User: Here is a target, an HTH gntR-type domain-containing protein, and a 69-residue minibinder. How does the starting design sit?

Target: MTGLLAAVETSHPTRSSHAHVVGTLGRQIVDGTFPPGSILPGDKDLGETFGVSRTVLREAMKTLAAKRLIEAKTRVGTRVLERERWNLLDQDVLRWRVEAGLDGRFIEDLATMRLAFEPEAAALACRRAAAADIARLEAIVAELGNPAHDRTSIARVDLKFHLAVADISQNPFMRATSGLIETALAIVLRLSSPAEDAEMIRECADNHRLIVEAIASGDEERARATMRAVIELGATRTQAALGDGAPEG

Starting design: ISYLDFFELRYGSEAVKDYKKFIKKHPLRTFEDMLKASEEFRSEHPHLDEDFVFELFDQEYDKEQKERQ

Predicted structure:
Amino acid sequence: MTGLLAAVETSHPTRSSHAHVVGTLGRQIVDGTFPPGSILPGDKDLGETFGVSRTVLREAMKTLAAKRLIEAKTRVGTRVLERERWNLLDQDVLRWRVEAGLDGRFIEDLATMRLAFEPEAAALACRRAAAADIARLEAIVAELGNPAHDRTSIARVDLKFHLAVADISQNPFMRATSGLIETALAIVLRLSSPAEDAEMIRECADNHRLIVEAIASGDEERARATMRAVIELGATRTQAALGDGAPEG
Amino acid sequence: ISYLDFFELRYGSEAVKDYKKFIKKHPLRTFEDMLKASEEFRSEHPHLDEDFVFELFDQEYDKEQKERQ
Repeated sequence: MTGLLAAVETSHPTRSSHAHVVGTLGRQIVDGTFPPGSILPGDKDLGETFGVSRTVLREAMKTLAAKRLIEAKTRVGTRVLERERWNLLDQDVLRWRVEAGLDGRFIEDLATMRLAFEPEAAALACRRAAAADIARLEAIVAELGNPAHDRTSIARVDLKFHLAVADISQNPFMRATSGLIETALAIVLRLSSPAEDAEMIRECADNHRLIVEAIASGDEERARATMRAVIELGATRTQAALGDGAPEG
Repeated sequence: ISYLDFFELRYGSEAVKDYKKFIKKHPLRTFEDMLKASEEFRSEHPHLDEDFVFELFDQEYDKEQKERQ
């Protein structure tokens, strides 16, 4: 009896085992442990490494393929795709990419994407915000100006503001891209927070207040311009904090 | 930038503090240890997303395995 129960007790739950294989291989692909163009270990070897059934492994591999990290190649095996193929809008891939390392180009590209849609979300908010929405944004700005913020608390309130503007725009595509906003603010939290300087905290709140004022007045071009200015300032500060990261480092 | 930075952004400094205290008390020697720790931490913090907590603990487990090698 003991041996049968022990065998059952050593089995990994299927859902947890799937998530573990996906996460471990996904991180290893994105961080370059398995570089683009390389062939992954065979299914038998991977199954033994992770202690998972062939079924669990195949489902994990389907998940990684759906993220566009891998593809099966007849008579070759499973190949890691080139970085240009990876689905950076998949939230797991995006986070793994940031964890693998930042450079000035990544920060610039992320900001360029934010500039393509967040100013437009602010402009849409001009037309679609109810009075309660304006009050909500005003409350967030008031919270943003708290001189007692640390780097974590100010970044969380800043994120809350940008997500609220996207939500108030009532454009579901703005919500669908919230992962890009979250990623940008995680980088700011780590690298370029204004929290150490009460004057910088006040400036941050004042710059966001200009966005709320534009939205409340229905001035779409001013809403675009003030939102753009906030995003550009954040990107510039993050670039400076990265210190060009010794490009060949 | 680590997964913990995303966790901190989403859930705040107190959640990070709780996580760090918890992990010190719960060595993740085996995959089963990780699963049990993840479940216990979630039960103590029911507002945290299950998948987010799993990934956080899974990454810590992988780190501890590398340190043992």

Reply: Every structure and binding outcome here is computed, and none is measured. The binder's first helix lays F6 against target R95, V98, T183 and A186, with L9 nestled among target A155, L159, L185 and L189. Its fourth helix runs along target S16, H20, T24 and R27. This design is the running best to begin with.

User: What do F6W and E8Q do to binding?

Reply: They are predicted to weaken it greatly. Binder F6 lay against target R95 and V98, and E8 hydrogen-bonded to target T152. The new design cannot be placed reliably, so neither substitution can be singled out.

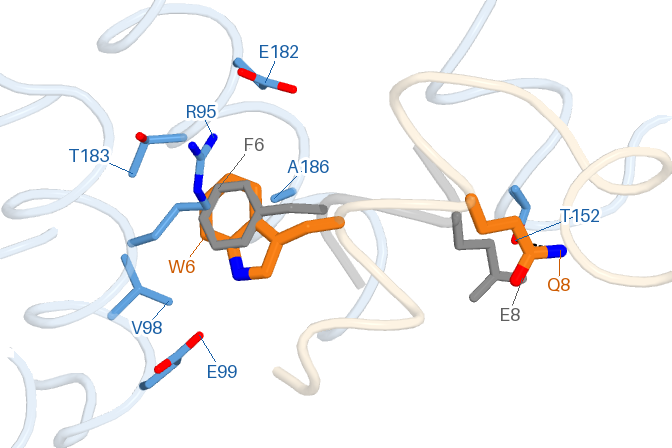
F6W and E8Q near target R95, V98 and T152, with old side chains gray, new ones orange and target residues blue. These views use one predicted model apiece and draw its polar contacts as dashes; a bond that most other predictions lack is treated as absent in the text.

User: True or false: with F6M and L9S, the binder no longer binds as well as the running best.

Reply: True, predicted binding is far weaker, with no dependable placement. Serine probably cannot fill L9's largely greasy site around target L159, L185 and L189, though losing the F6 ring may also matter.

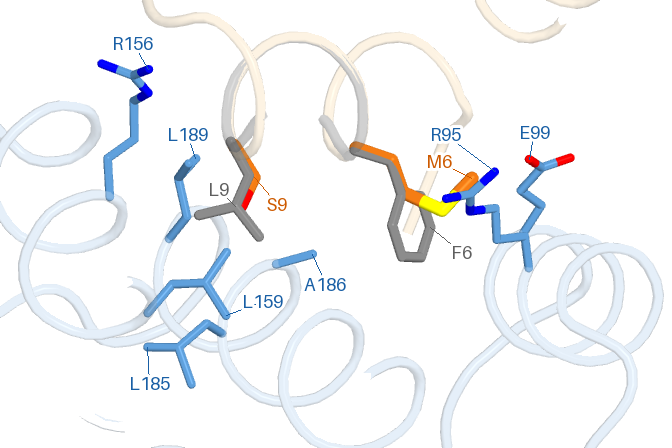
L9S and F6M overlaid on the earlier pose, near target R95, L159 and L185.

User: Are L9K and F31S a help, a hindrance, or neither?

Reply: A large predicted hindrance, and the binder's position is again uncertain. Lysine would bring charge among the target's leucines, while serine removes the ring that touched target S16 and H20. Either could be costly.

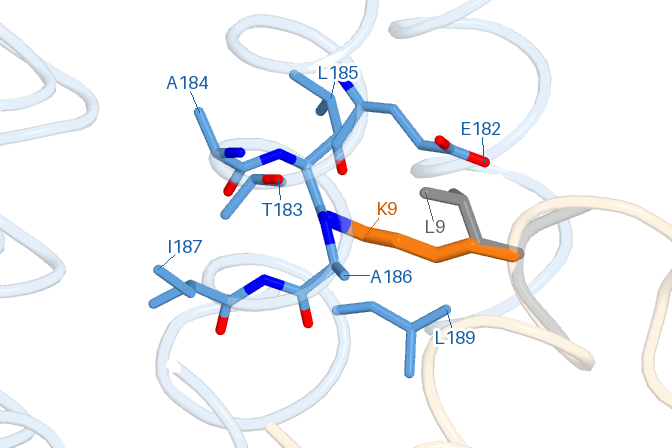
L9K overlaid on the earlier pose, near target L185, A186 and L189.

User: With Y3F and E55R, is binding stronger or weaker?

Reply: Stronger, as predicted, so this becomes the running best. Binder F3 still leans on target R95 but loses tyrosine's hydrogen bond to it and the contact with target E99. Position 55 trades a salt bridge to target R27 and a hydrogen bond to target W96 for a salt bridge to target D92. That new charge pairing may help, but the two substitutions share the credit.

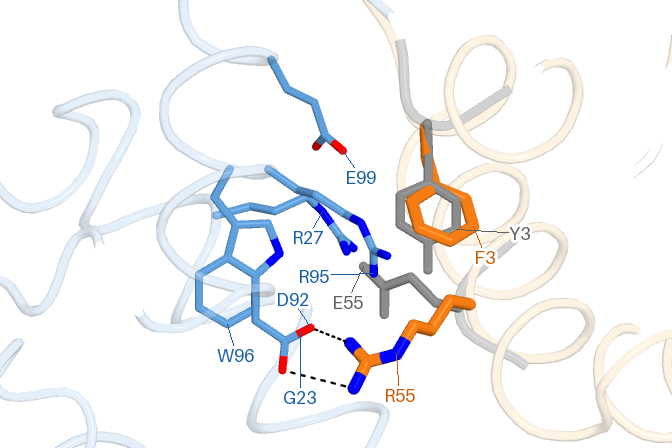
E55R and Y3F near target R27, D92, R95 and E99.

User: What do F6W and Y11L do to binding?

Reply: They weaken it sharply in the prediction. Binder W6 touches the same residues as F6, and position 11 only grazes target R156 before and after. Binder L9 loses target L189, perhaps because the bulkier ring shifts the helix, but the contacts hardly explain so large a drop.

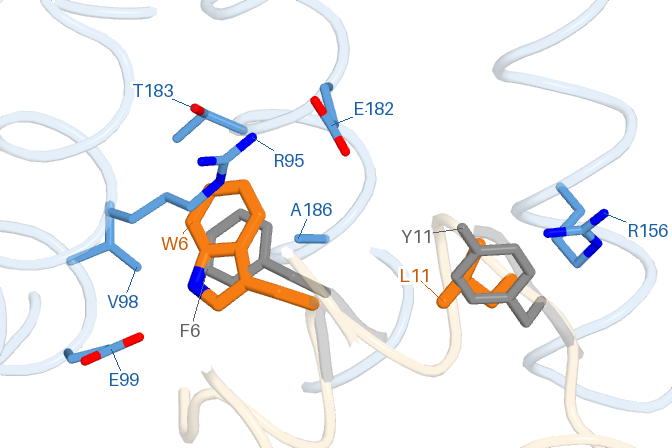
F6W and Y11L near target R95, V98, R156 and A186.

User: True or false: E8D with F54Q binds less well than the running best.

Reply: True, it is predicted to bind far less well, and no clear binding mode emerges. The shorter aspartate may not reach target T152 and L189 as E8 did, and glutamine gives up the aromatic surface that F54 laid on target S16, A19 and H20.

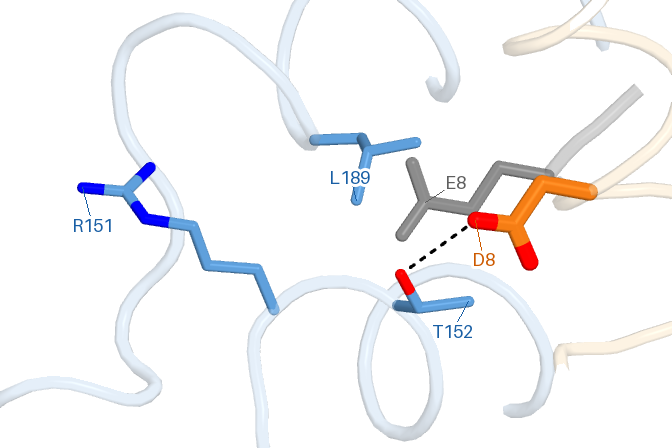
E8D near target R151, T152 and L189.

User: What is your verdict on D5E and L35P?

Reply: A hindrance to predicted binding. Binder E5 keeps the salt bridge to target R190 and also rests against it. Position 35 moves from target H12 to S16, and binder D62 no longer lies snugly against target T24. Proline may strain the binder's third helix, though that is an inference.

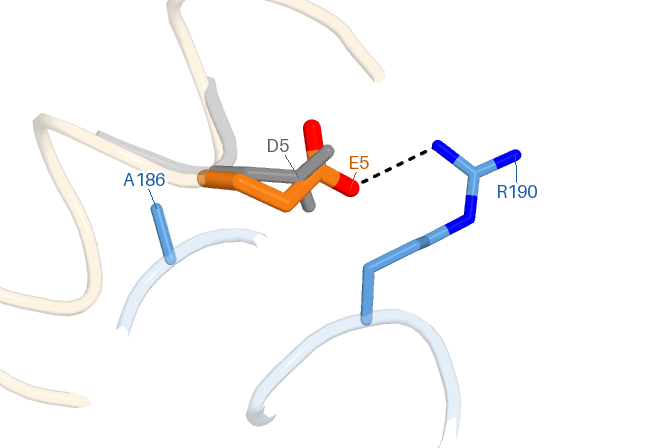
D5E beside target A186 and R190.

User: Pick the word for F31L with L35Q: stronger or weaker?

Reply: Neither; the predictions are about equal, and the running best stays. Binder L31 meets target H20 as phenylalanine did, while Q35 touches target S16 instead of H12. Position 31 apparently need not be aromatic, and 35 can accept a polar residue.

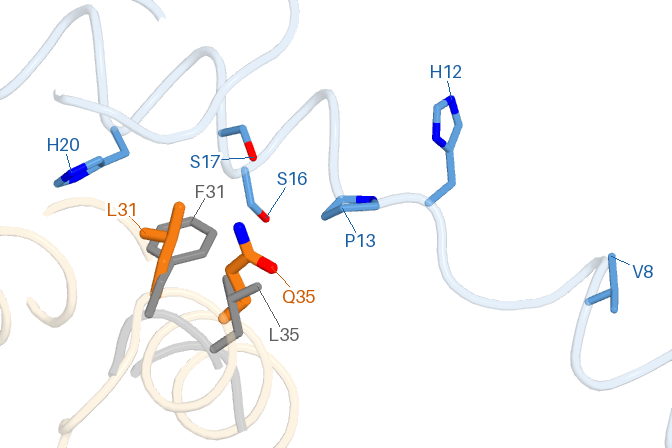
F31L and L35Q near target H12, S16 and H20.

User: What do Y11H and D62L do to binding?

Reply: They strengthen predicted binding, and both carry forward into the running best. Binder H11, like tyrosine, only brushes target R156. Position 62 gives up a hydrogen bond to target T24 and a salt bridge to target R27, and leucine settles against target H20. Covering that ring may be worth more than those polar links, although H11 could contribute.

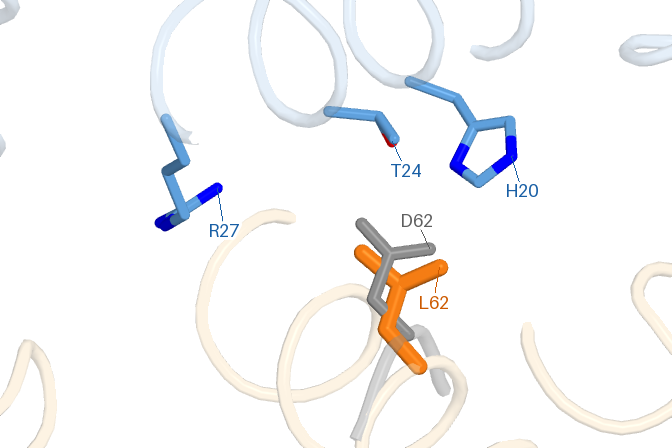
D62L near target H20, T24 and R27.

User: True or false: F54T with L62T binds less well than the running best.

Reply: True, according to the prediction. Binder F54 and L62 both lay against target H20. Now T54 only skims target S16 and A19, and T62 makes faint contact with target H20, T24 and R27. Threonine seems too small to cover this patch, and a regained salt bridge from binder D58 to target R27 does not make up the loss.

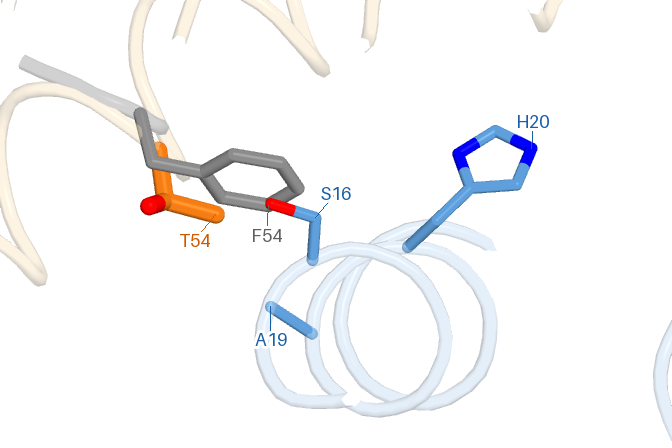
F54T near target S16, A19 and H20.

User: Do H11M and D58G help, hinder, or do neither?

Reply: They hinder predicted binding severely, leaving the pose unresolved. Binder H11 had little contact, whereas D58 pressed against target H20 and hydrogen-bonded to it. Glycine removes that side chain and can loosen a helix, making it the likelier, though unproven, cause.

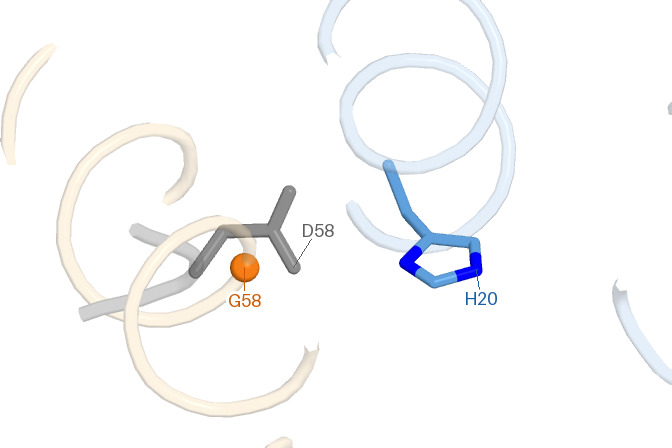
D58G beside target H20.

User: Is the F6E and Q59E design stronger or weaker?

Reply: Much weaker in the prediction, without a trustworthy placement. Glutamate replaces the F6 ring with a charge beside nonpolar target V98 and A186. Binder Q59 hydrogen-bonded to target E99, which another glutamate might repel.

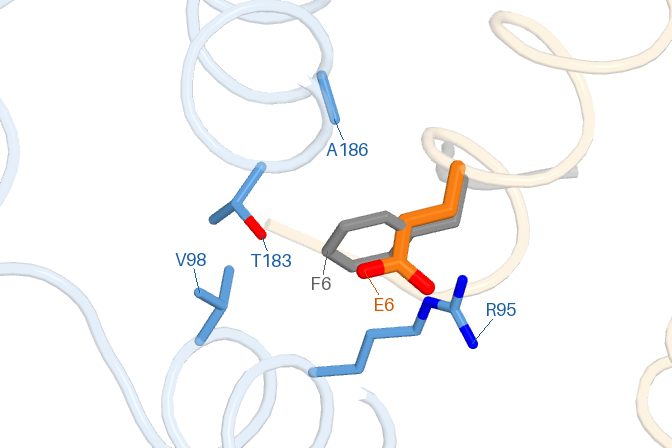
F6E overlaid on the earlier pose, near target R95, V98, T183 and A186.

User: What do F31T and F54N do to binding?

Reply: Predicted binding falls steeply. Binder T31 loses target H12 and only grazes target H20 and F50. Binder N54 hydrogen-bonds to target S16 but no longer covers target A19 and H20. One hydrogen bond seems a poor exchange for two rings, consistent with the other polar replacements at these positions.

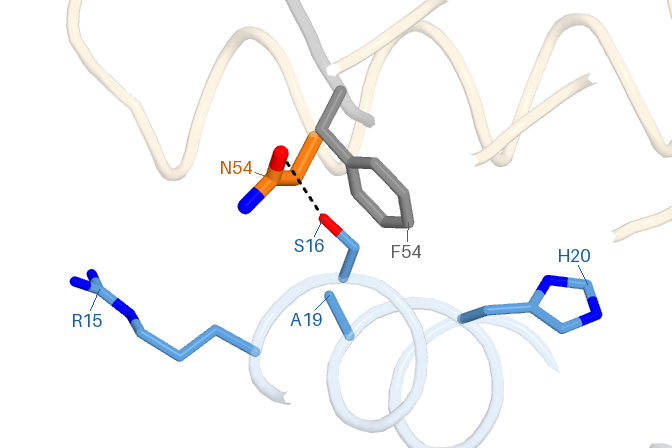
F54N near target S16, A19 and H20.

User: True or false: S13P with E50D binds less well than the running best.

Reply: True, the computed binding is weaker. Binder P13 touches target T152 as serine did, but D50 loses glutamate's salt bridge to target R15, plausibly through shorter reach. Proline could also affect the backbone, so the cause stays open.

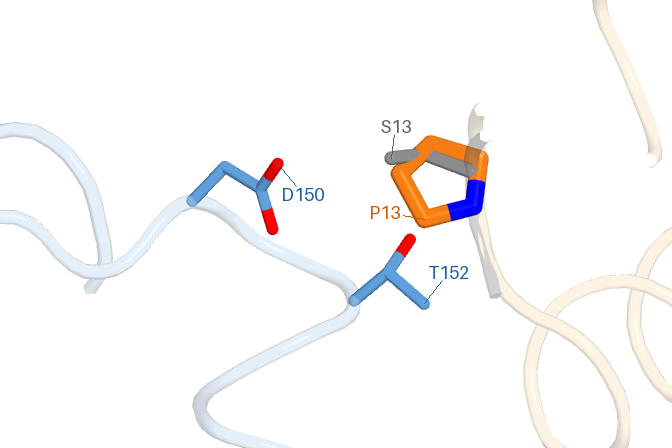
S13P near target D150 and T152.

User: And your verdict on I1V with Q59L?

Reply: A predicted help, giving a new running best. Binder V1 keeps isoleucine's contacts with target V98, L102, I187 and R190. Binder L59 drops the hydrogen bond to target E99 but still rests on target R27, where leucine may suit the nonpolar stem of arginine. No contact is gained, so the contacts leave the improvement largely unexplained.

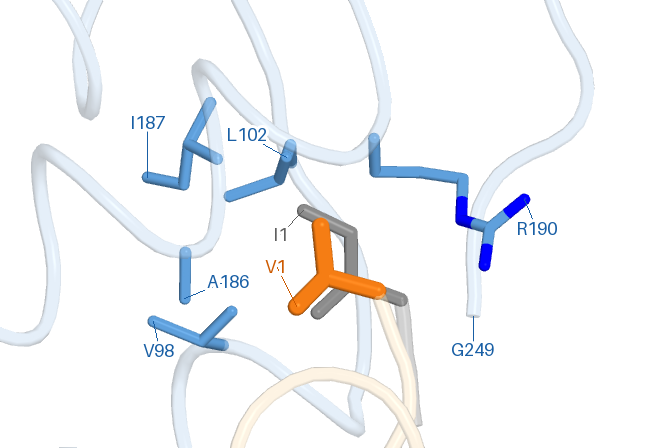
I1V near target V98, L102, I187 and R190.

User: Which design is best overall?

Reply: That last one, which carries I1V, Y3F, Y11H, E55R, Q59L and D62L. It is predicted to bind far better than the starting design, with a confidently modelled interface.

Final design: VSFLDFFELRHGSEAVKDYKKFIKKHPLRTFEDMLKASEEFRSEHPHLDEDFVFRLFDLEYLKEQKERQ

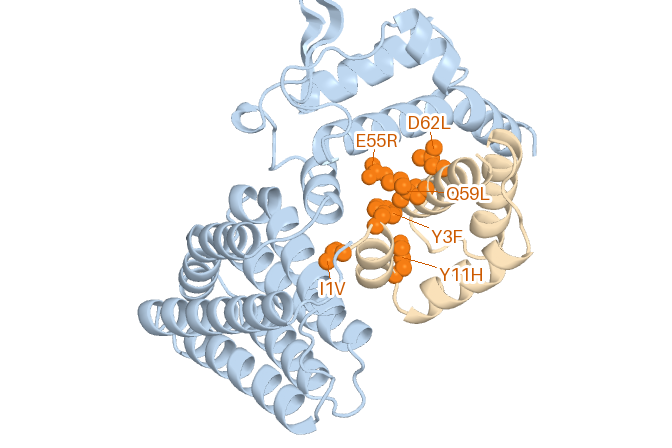
The final complex, with the target pale blue, the binder pale orange and side chains that differ from the start as orange spheres.

User: So what does this target want from a binder?

Reply: The predictions favor nonpolar cover on two patches, although substitutions came in pairs, so individual preferences are inferences. On one patch, binder F6 lies by target R95, V98 and A186, and L9 sits among target L159, L185 and L189. Valine at 1 and phenylalanine at 3 flank them. On the other, target H20 is surrounded by binder F54, Y61, L62 and phenylalanine or leucine at 31, with L59 on nearby target R27.

The favored polar links pair binder D58 with target H20, R55 with target D92, D5 with target R190, E8 with target T152 and R10 with target E182.

The predictions argue against replacing F6, even with tryptophan, and against polar residues at 9, 31 or 54. Threonine at 62, glycine at 58, shorter acids at 8 or 50, and proline at 13 or 35 also appear only in designs predicted to bind more weakly.